# Reshaping a nanobody against a bacterial DeoR-type helix-turn-helix protein

Target sequence: MRGQLNPRQEKALLRMYQEGPEGFKGGMSAEKYIRIAETSRATATRDLQNLVELGALKRKGNLKTTRYYLPHERETADDQA

Starting nanobody (VHH): QVQLVESGGGLVQAGGSLRLSCTASGRTSSKMTNAWFRQAPGKEREFLATVFPNNGATYYMDSVKGRFTISRDKGKNTVYLQMDSLKPEDTAVYYCTASRPGSDDDSYWGQGTQVTVSS

Structure prediction before any mutation:
């Protein structure tokens, strides 16, 4: 069953969708994923990359500014504030 | 530019079934992620189900798991939501969405279709 979500990924997506139609304000960070999924940074990075490859998340930013967004949401307007 | 049109909504008795359709036109892609949301009066829009493009994996919220099924007809650019064992609590406007990874400009929503479940 290649490409199915693992339990960590399912929990993280659940938390994002439970927050509301726009997910987390400012997106999902690797640090927030680590806390939700109770995992290591290495695992979190692989899980988040896989979610982007599957189309479950969109990745924005670089290095320390990397954030992950639900596919249907737009980047927040914080850029203008 | 992708346009999404939902259909199949209507009035149904509790315990009944409906199948919603979402047909995409314009610059569509097989790499799009499809999902269904709903919004009941006075409530926030809530996610229900998604189907991912790479392998067709699905993900459901617990409130609809086992009752609702999302599926995709790749040849017709159509996504379905089969809704069984409907409850009055399922009364809402149902929206479909389609998104490409890595671009905000490729996130699209339909106008919604009303589903009303009577006791």
């Amino acid at each position: 069953m290649r490409g199915q979500l693992n339990p960590r990924q399912e929990k993280a997506l659940l938390r994002m969708y439970q927050e509301g139609p726009e997910g987390f304000k400012g997106g999902m960070s690797a640090e927030k994923y680590i806390r939700i999924a109770e995992t290591s940074r290495a695992t979190a990075t692989r899980d988040l990359q896989n979610l982007v490859e599957l189309g479950a998340l969109k990745r924005k930013g670089n290095l320390k500014t990397t954030r992950y967004y639900l596919p249907h949401e737009r980047e927040t307007a914080d850029d203008q504030a | 530019q992708v346009q999404l049109v939902e259909s199949g909504g209507g009035l149904v008795q509790a315990g009944g079934s409906l199948r919603l359709s979402c047909t995409a036109s314009g610059r569509t892609s097989s790499k799009m992620t499809n999902a269904w949301f709903r919004q009941a009066p006075g409530k926030e829009r809530e996610f229900l189900a998604t189907v991912f493009p790479n392998n067709g994996a699905t993900y459901y919220m617990d409130s609809v798991k086992g009752r609702f099924t999302i599926s995709r007809d790749k040849g017709k650019n159509t996504v379905y939501l089969q809704m069984d064992s409907l409850k009055p609590e399922d009364t809402a406007v149902y929206y479909c969405t389609a998104s490409r990874p890595g671009s905000d400009d490729d996130s699209y929503w339909g106008q919604g279709t009303q589903v009303t479940v009577s006791s």

The target was a bacterial HTH deoR-type domain-containing protein, or possibly one domain of it. Its site combined a largely nonpolar patch (Leu5, Leu13, Leu14, Tyr17), a helix end and following strand (Glu53 to Lys60), and a loop beginning at Pro71. The nanobody met these with its three binding loops, CDR1 to CDR3, and part of its framework.

All structures and binding outcomes here were predicted by computation, and none came from an assay. Residues are numbered sequentially along each chain, without an antibody numbering scheme. Each variant was made from the best design so far, called the parent sequence.

## 1. D104T

Versus the parent sequence, D104T was predicted to bind about equally well. In CDR3, Asp104 had formed a salt bridge with target Lys60 and a backbone hydrogen bond to target Arg74. Threonine only grazed the target, suggesting that those interactions contributed little overall. The replacement was not kept.

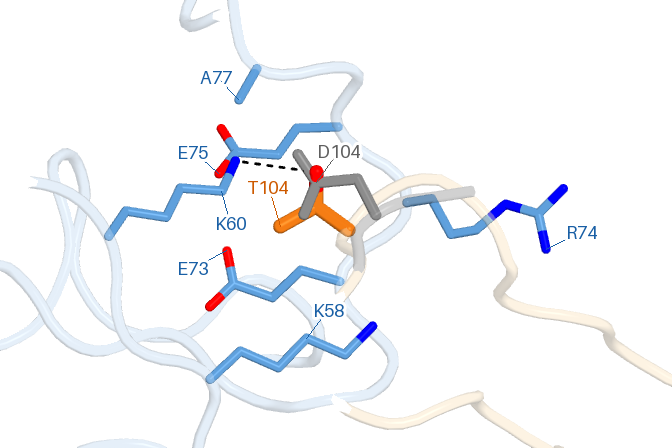
D104T, with the old side chain gray, the new one orange, and target residues including Lys60 and Arg74 blue. Only one of the repeated predictions is pictured each time, with dashes for its possible hydrogen bonds; the description keeps to bonds found in a majority of the models.

## 2. P53M and D104Y

The binder with P53M and D104Y was expected to bind less avidly than the parent sequence. CDR2 Pro53 had rested against target Leu54, while Asp104 had paired with target Lys60. The variant could not be placed reliably, leaving the cause unclear, and was dropped.

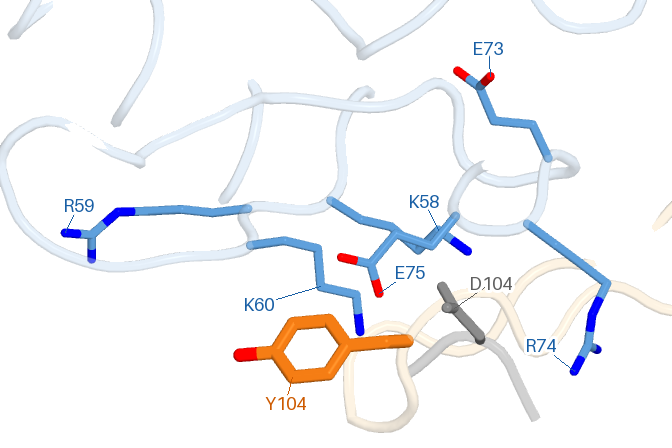
D104Y laid onto the parent's pose, near target Lys60 and Arg74.

## 3. T33V, N55R, Y59W and S99G

With T33V, N55R, Y59W and S99G in place, predicted binding fell. Each original residue had hydrogen-bonded to target backbone: Thr33 to Gly55, Asn55 to Gly3, Tyr59 to Glu10 and Leu14, and Ser99 to Pro71. Disturbing these bonds may have hurt, but no dependable pose emerged. The parent sequence stayed.

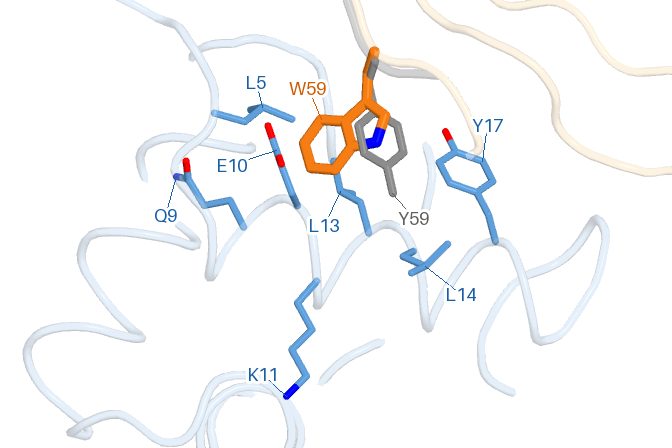
Y59W laid onto the parent's pose, among target Leu5, Glu10, Leu13, Leu14 and Tyr17.

## 4. R100G and G102E

Versus the parent sequence, R100G with G102E bound better in the prediction. Both CDR3 positions went from brushing target Lys58 to hydrogen-bonding it through their backbones. Greater flexibility or a more negative loop may have eased the approach to this lysine. Both replacements were carried forward.

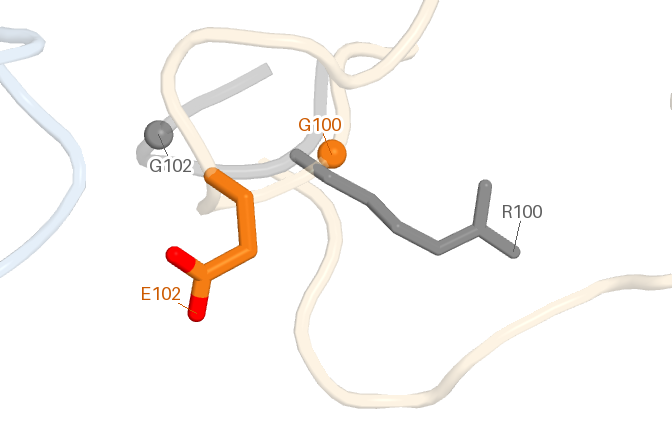
R100G and G102E, with no target residue near enough to draw.

## 5. T97I

The binder with T97I was predicted to bind less avidly than the parent sequence. At the base of CDR3, threonine and isoleucine alike only skimmed target His72, and binder Asp104 even gained a backbone hydrogen bond to target Lys58. The contacts did not explain the loss. Thr97 stayed.

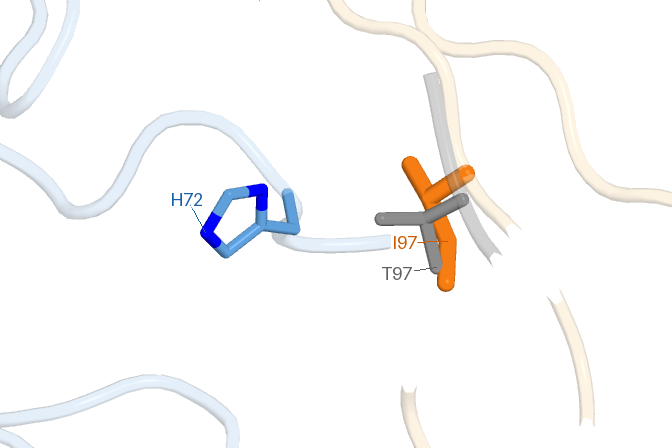
T97I beside target His72.

## 6. S107V

With S107V in place, computed binding fell. CDR3 Ser107 had lain lightly along target Pro71 to Arg74. Valine packed against target His72, but framework Trp109 lost its contact with target Arg74. A branched side chain may have fitted poorly beside this loop, and serine was retained.

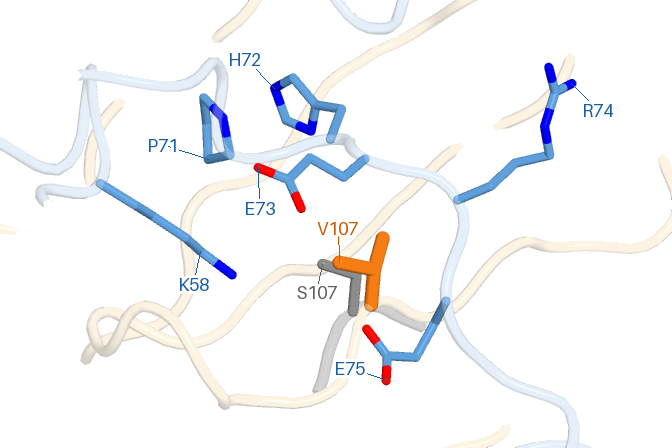
S107V beside target Lys58 and Pro71 to Glu75.

## 7. F52R, A57V, S107G and Y108W

Versus the parent sequence, the variant with F52R, A57V, S107G and Y108W was predicted to bind far worse. CDR2 Phe52 had covered target Leu5 and Leu54 to Ala56, whereas the other positions made little contact. Putting a charge on that nonpolar surface was a plausible cause, though no trustworthy pose was available to check. All were discarded.

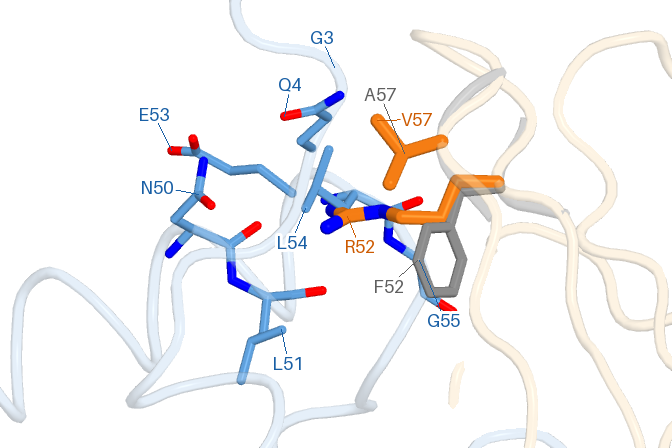
F52R and A57V laid onto the parent's pose, near target Gly3, Leu54 and Gly55.

## 8. P101V

The binder with P101V was expected to bind more avidly than the parent sequence. CDR3 Pro101 had scarcely reached target Lys58, whereas valine settled against target Gly55. Glycine leaves its backbone exposed, so a compact nonpolar neighbour may have suited it, and removing proline's ring may also have relaxed the loop. Val101 was kept.

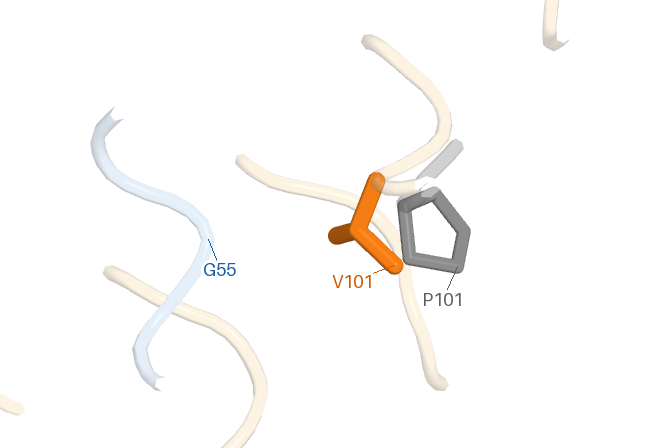
P101V beside target Gly55.

## 9. S103E

With S103E in place, predicted binding stayed about level. Serine had hovered near target Lys58 to Lys60, and glutamate packed against that last lysine without forming a salt bridge. Any benefit may have been offset as binder Gly100 lost its bond to target Lys58 and binder Asp106 neared the like-charged target Glu73. Ser103 remained.

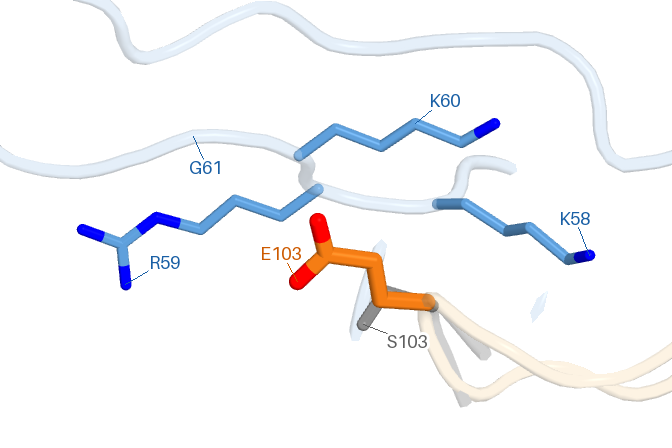
S103E beside target Lys58 to Gly61.

## 10. G100R

Versus the parent sequence, G100R was computed to bind far worse. Glycine's backbone bond to target Lys58 vanished, and arginine found no steady partner. Binder Asp105 also lost its bond to that lysine, and binder Ser107 and Trp109 lost theirs to target Glu73. Arginine apparently unsettled this version of CDR3, so Gly100 stayed.

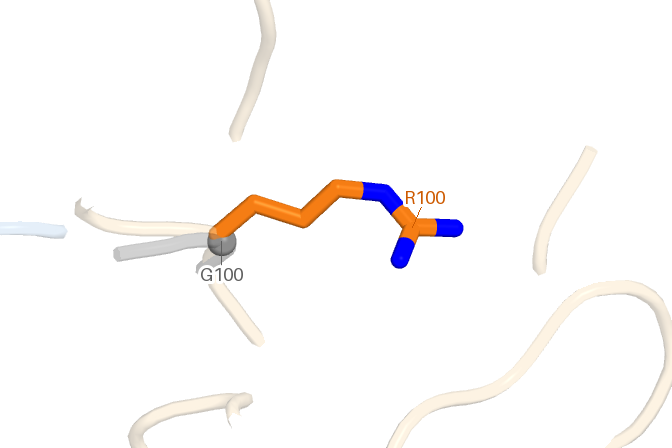
G100R, with no target residue near enough to draw.

## 11. T33R, T50L, Y59F and S99T

The binder with T33R, T50L, Y59F and S99T was predicted to bind far less avidly than the parent sequence. Thr50 had only brushed target His72, but binder Thr33, Tyr59 and Ser99 had all bonded to target backbone. Such bonds depend on precise reach, although without a reliable pose the cause remained uncertain. None was kept.

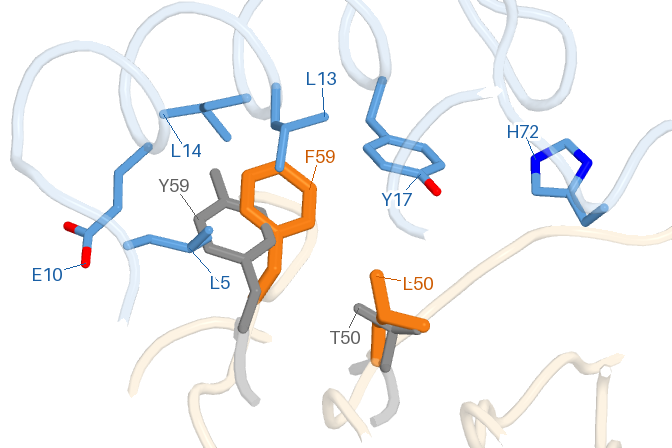
Y59F and T50L with target Leu5, Glu10, Tyr17 and His72.

## 12. A57I, S103T, D104S and D106N

With A57I, S103T, D104S and D106N in place, modelled binding rose. In CDR2, Ala57 had touched only target Gly3, while the larger isoleucine also reached target Gln4, Leu5 and Leu54. Thr103 turned serine's glancing contact into a hydrogen bond to target Arg59's backbone and packing against target Lys60. Binder positions 104 and 106 had no steady contact before or after. Better coverage of the leucines probably helped, though it was not isolated. All were carried forward.

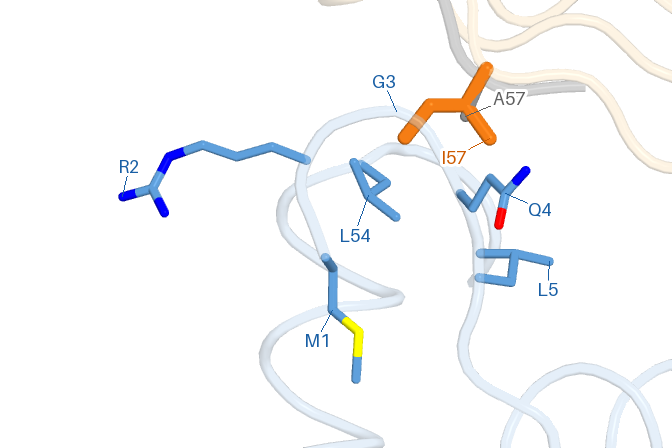
A57I beside target Met1 to Leu5 and Leu54.

## 13. S99T and S107T

Versus the parent sequence, S99T with S107T was predicted to bind far worse. Thr99 still touched target Pro71 but lost serine's hydrogen bond to it. Binder position 107, by then bonded to target Glu73's backbone, switched to that of Pro71. The added methyl groups may have crowded this closely fitted stretch. Both serines stayed.

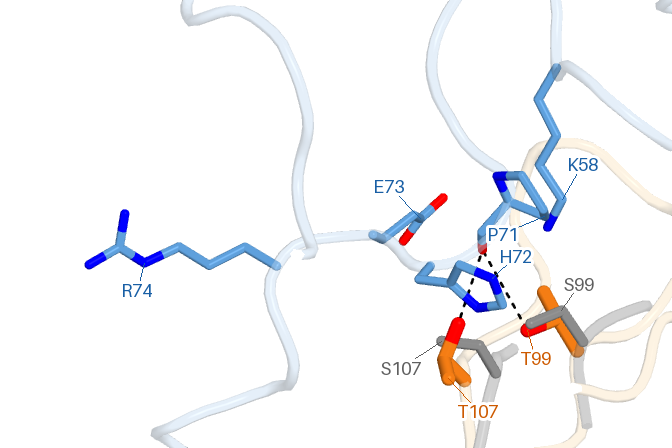
S99T and S107T beside target Lys58 and Pro71 to Arg74.

## 14. T33S, T97V, S99T and V101A

The binder with T33S, T97V, S99T and V101A was expected to bind far less avidly than the parent sequence. Thr33 and Val101 had both engaged target Gly55, Ser99 had bonded to target Pro71, and Thr97 had grazed target His72. Although chemically modest, the replacements left no credible pose to interpret and were dropped.

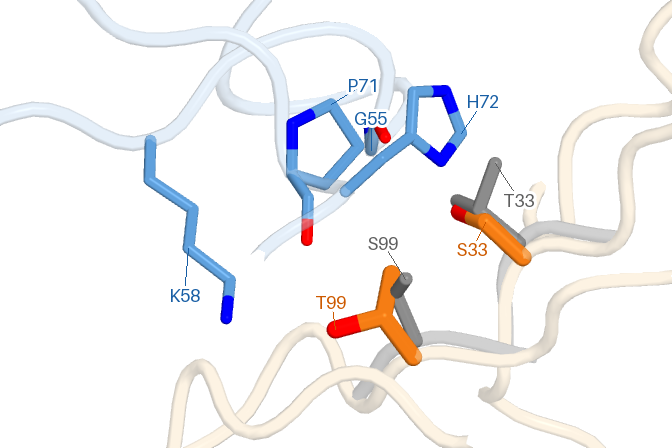
S99T and T33S laid onto the parent's pose, near target Gly55 and Pro71.

## 15. S99N and G100A

With S99N and G100A in place, predicted binding fell sharply. Asn99 lost the hydrogen bond to target Pro71, Ala100 lost the backbone bond to target Lys58, and binder Thr103 released target Arg59 and Lys60. The larger side chains may have displaced CDR3. Neither was kept.

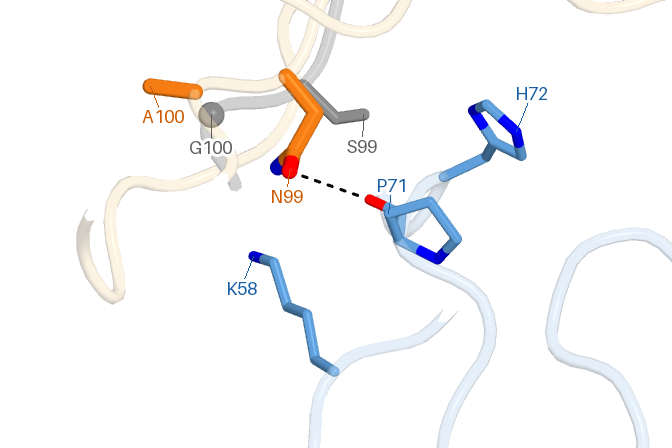
S99N and G100A beside target Lys58, Pro71 and His72.

## 16. N55P, Y59V, S99L and N106S

Versus the parent sequence, the variant with N55P, Y59V, S99L and N106S was computed to bind far worse. Tyr59 had spanned target Leu5, Glu10, Leu13 and Tyr17, but valine, probably too short, reached only target Leu14. Leu99 lost the bond to target Pro71, while binder positions 55 and 106 remained peripheral. The whole pose shifted, and despite a new salt bridge from binder Lys65 to target Glu10, the variant was dropped.

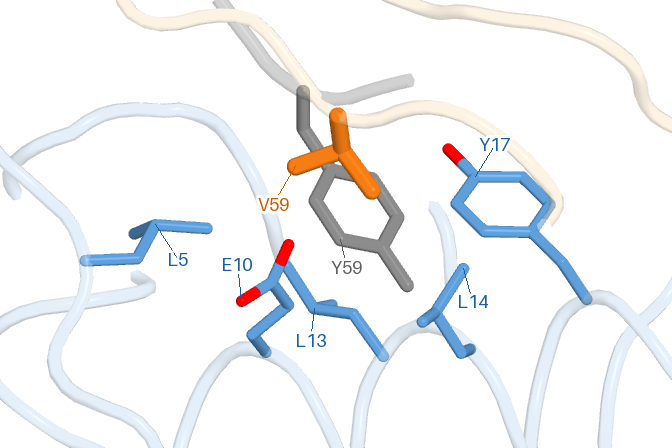
Y59V among target Leu5, Glu10, Leu13, Leu14 and Tyr17.

## 17. P53G, N55G, G100R and S107G

The binder with P53G, N55G, G100R and S107G was predicted to bind more avidly than the parent sequence. Where Pro53 had merely brushed target Leu54, binder Gly53 and Asn54 now bonded to it backbone to backbone. Gly107 did likewise with target Glu73, replacing serine's side-chain bond, and binder Gly55 made no steady contact.

Arg100 kept the backbone bond to target Lys58 that it had lost in variant 10. Its altered surroundings presumably accommodated it, which does not show that arginine itself helped. All were carried forward.

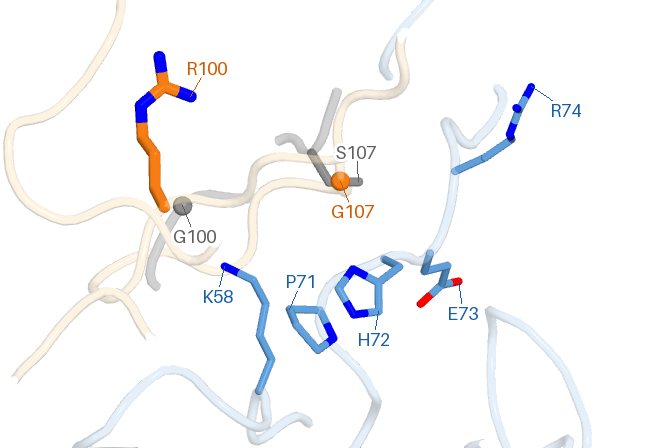
S107G and G100R beside target Lys58 and Pro71 to Arg74.

## 18. Y59L and S104P

With Y59L and S104P in place, computed binding stayed about level. Leu59 gave up tyrosine's hydrogen bonds but covered target Leu5, Glu10, Leu13, Leu14 and Tyr17, and binder position 104 remained out of steady contact. Nonpolar coverage therefore seemed more important here than the hydroxyl. The parent sequence was retained.

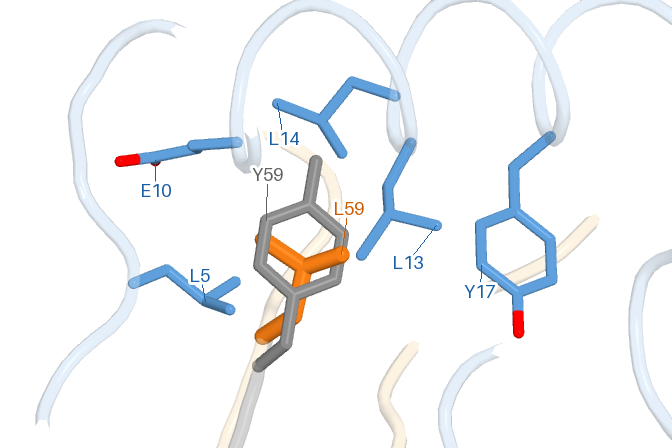
Y59L among target Leu5, Glu10, Leu13, Leu14 and Tyr17.

## The final design and what the target favors

Variant 17 was the best overall and was predicted to bind far better than the start, with a confidently modelled interface. It carried P53G, N55G, A57I, P101V, G102E, S103T, D104S, D106N and S107G, and position 100 had returned to arginine.

Final sequence: QVQLVESGGGLVQAGGSLRLSCTASGRTSSKMTNAWFRQAPGKEREFLATVFGNGGITYYMDSVKGRFTISRDKGKNTVYLQMDSLKPEDTAVYYCTASRVETSDNGYWGQGTQVTVSS

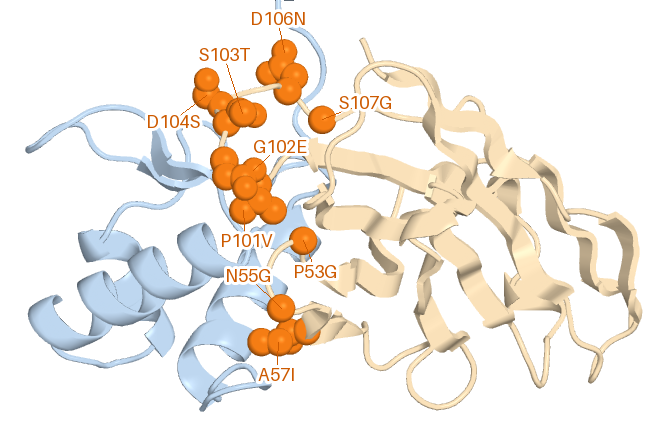
The final complex, with the target pale blue, the binder pale orange, and side chains that differ from the start as orange spheres.

The predictions favor nonpolar coverage of the target's leucines and Tyr17, supplied by binder Phe52, Ile57 and Tyr59, with leucine apparently an adequate substitute at 59. Framework Phe37, Phe47 and Trp109 extend that coverage across target Tyr17, Pro21 and His72. At target Gly55, they favor Thr33's hydrogen bond beside Val101, the only replacement that improved predicted binding on its own.

Elsewhere, they favor small residues that allow hydrogen bonds to target backbone: serine at binder position 99 and, as part of a combination, glycine at 53 and 107. CDR3 should also keep its backbone within reach of target Lys58, which arginine at 100 permitted in one setting but not another.

The predictions argue against isoleucine at binder position 97 and branched side chains at 107, and less certainly against arginine at 52 or valine at 59. Every variant that replaced Ser99 fared worse, and although each carried other replacements too, that serine is best left in place.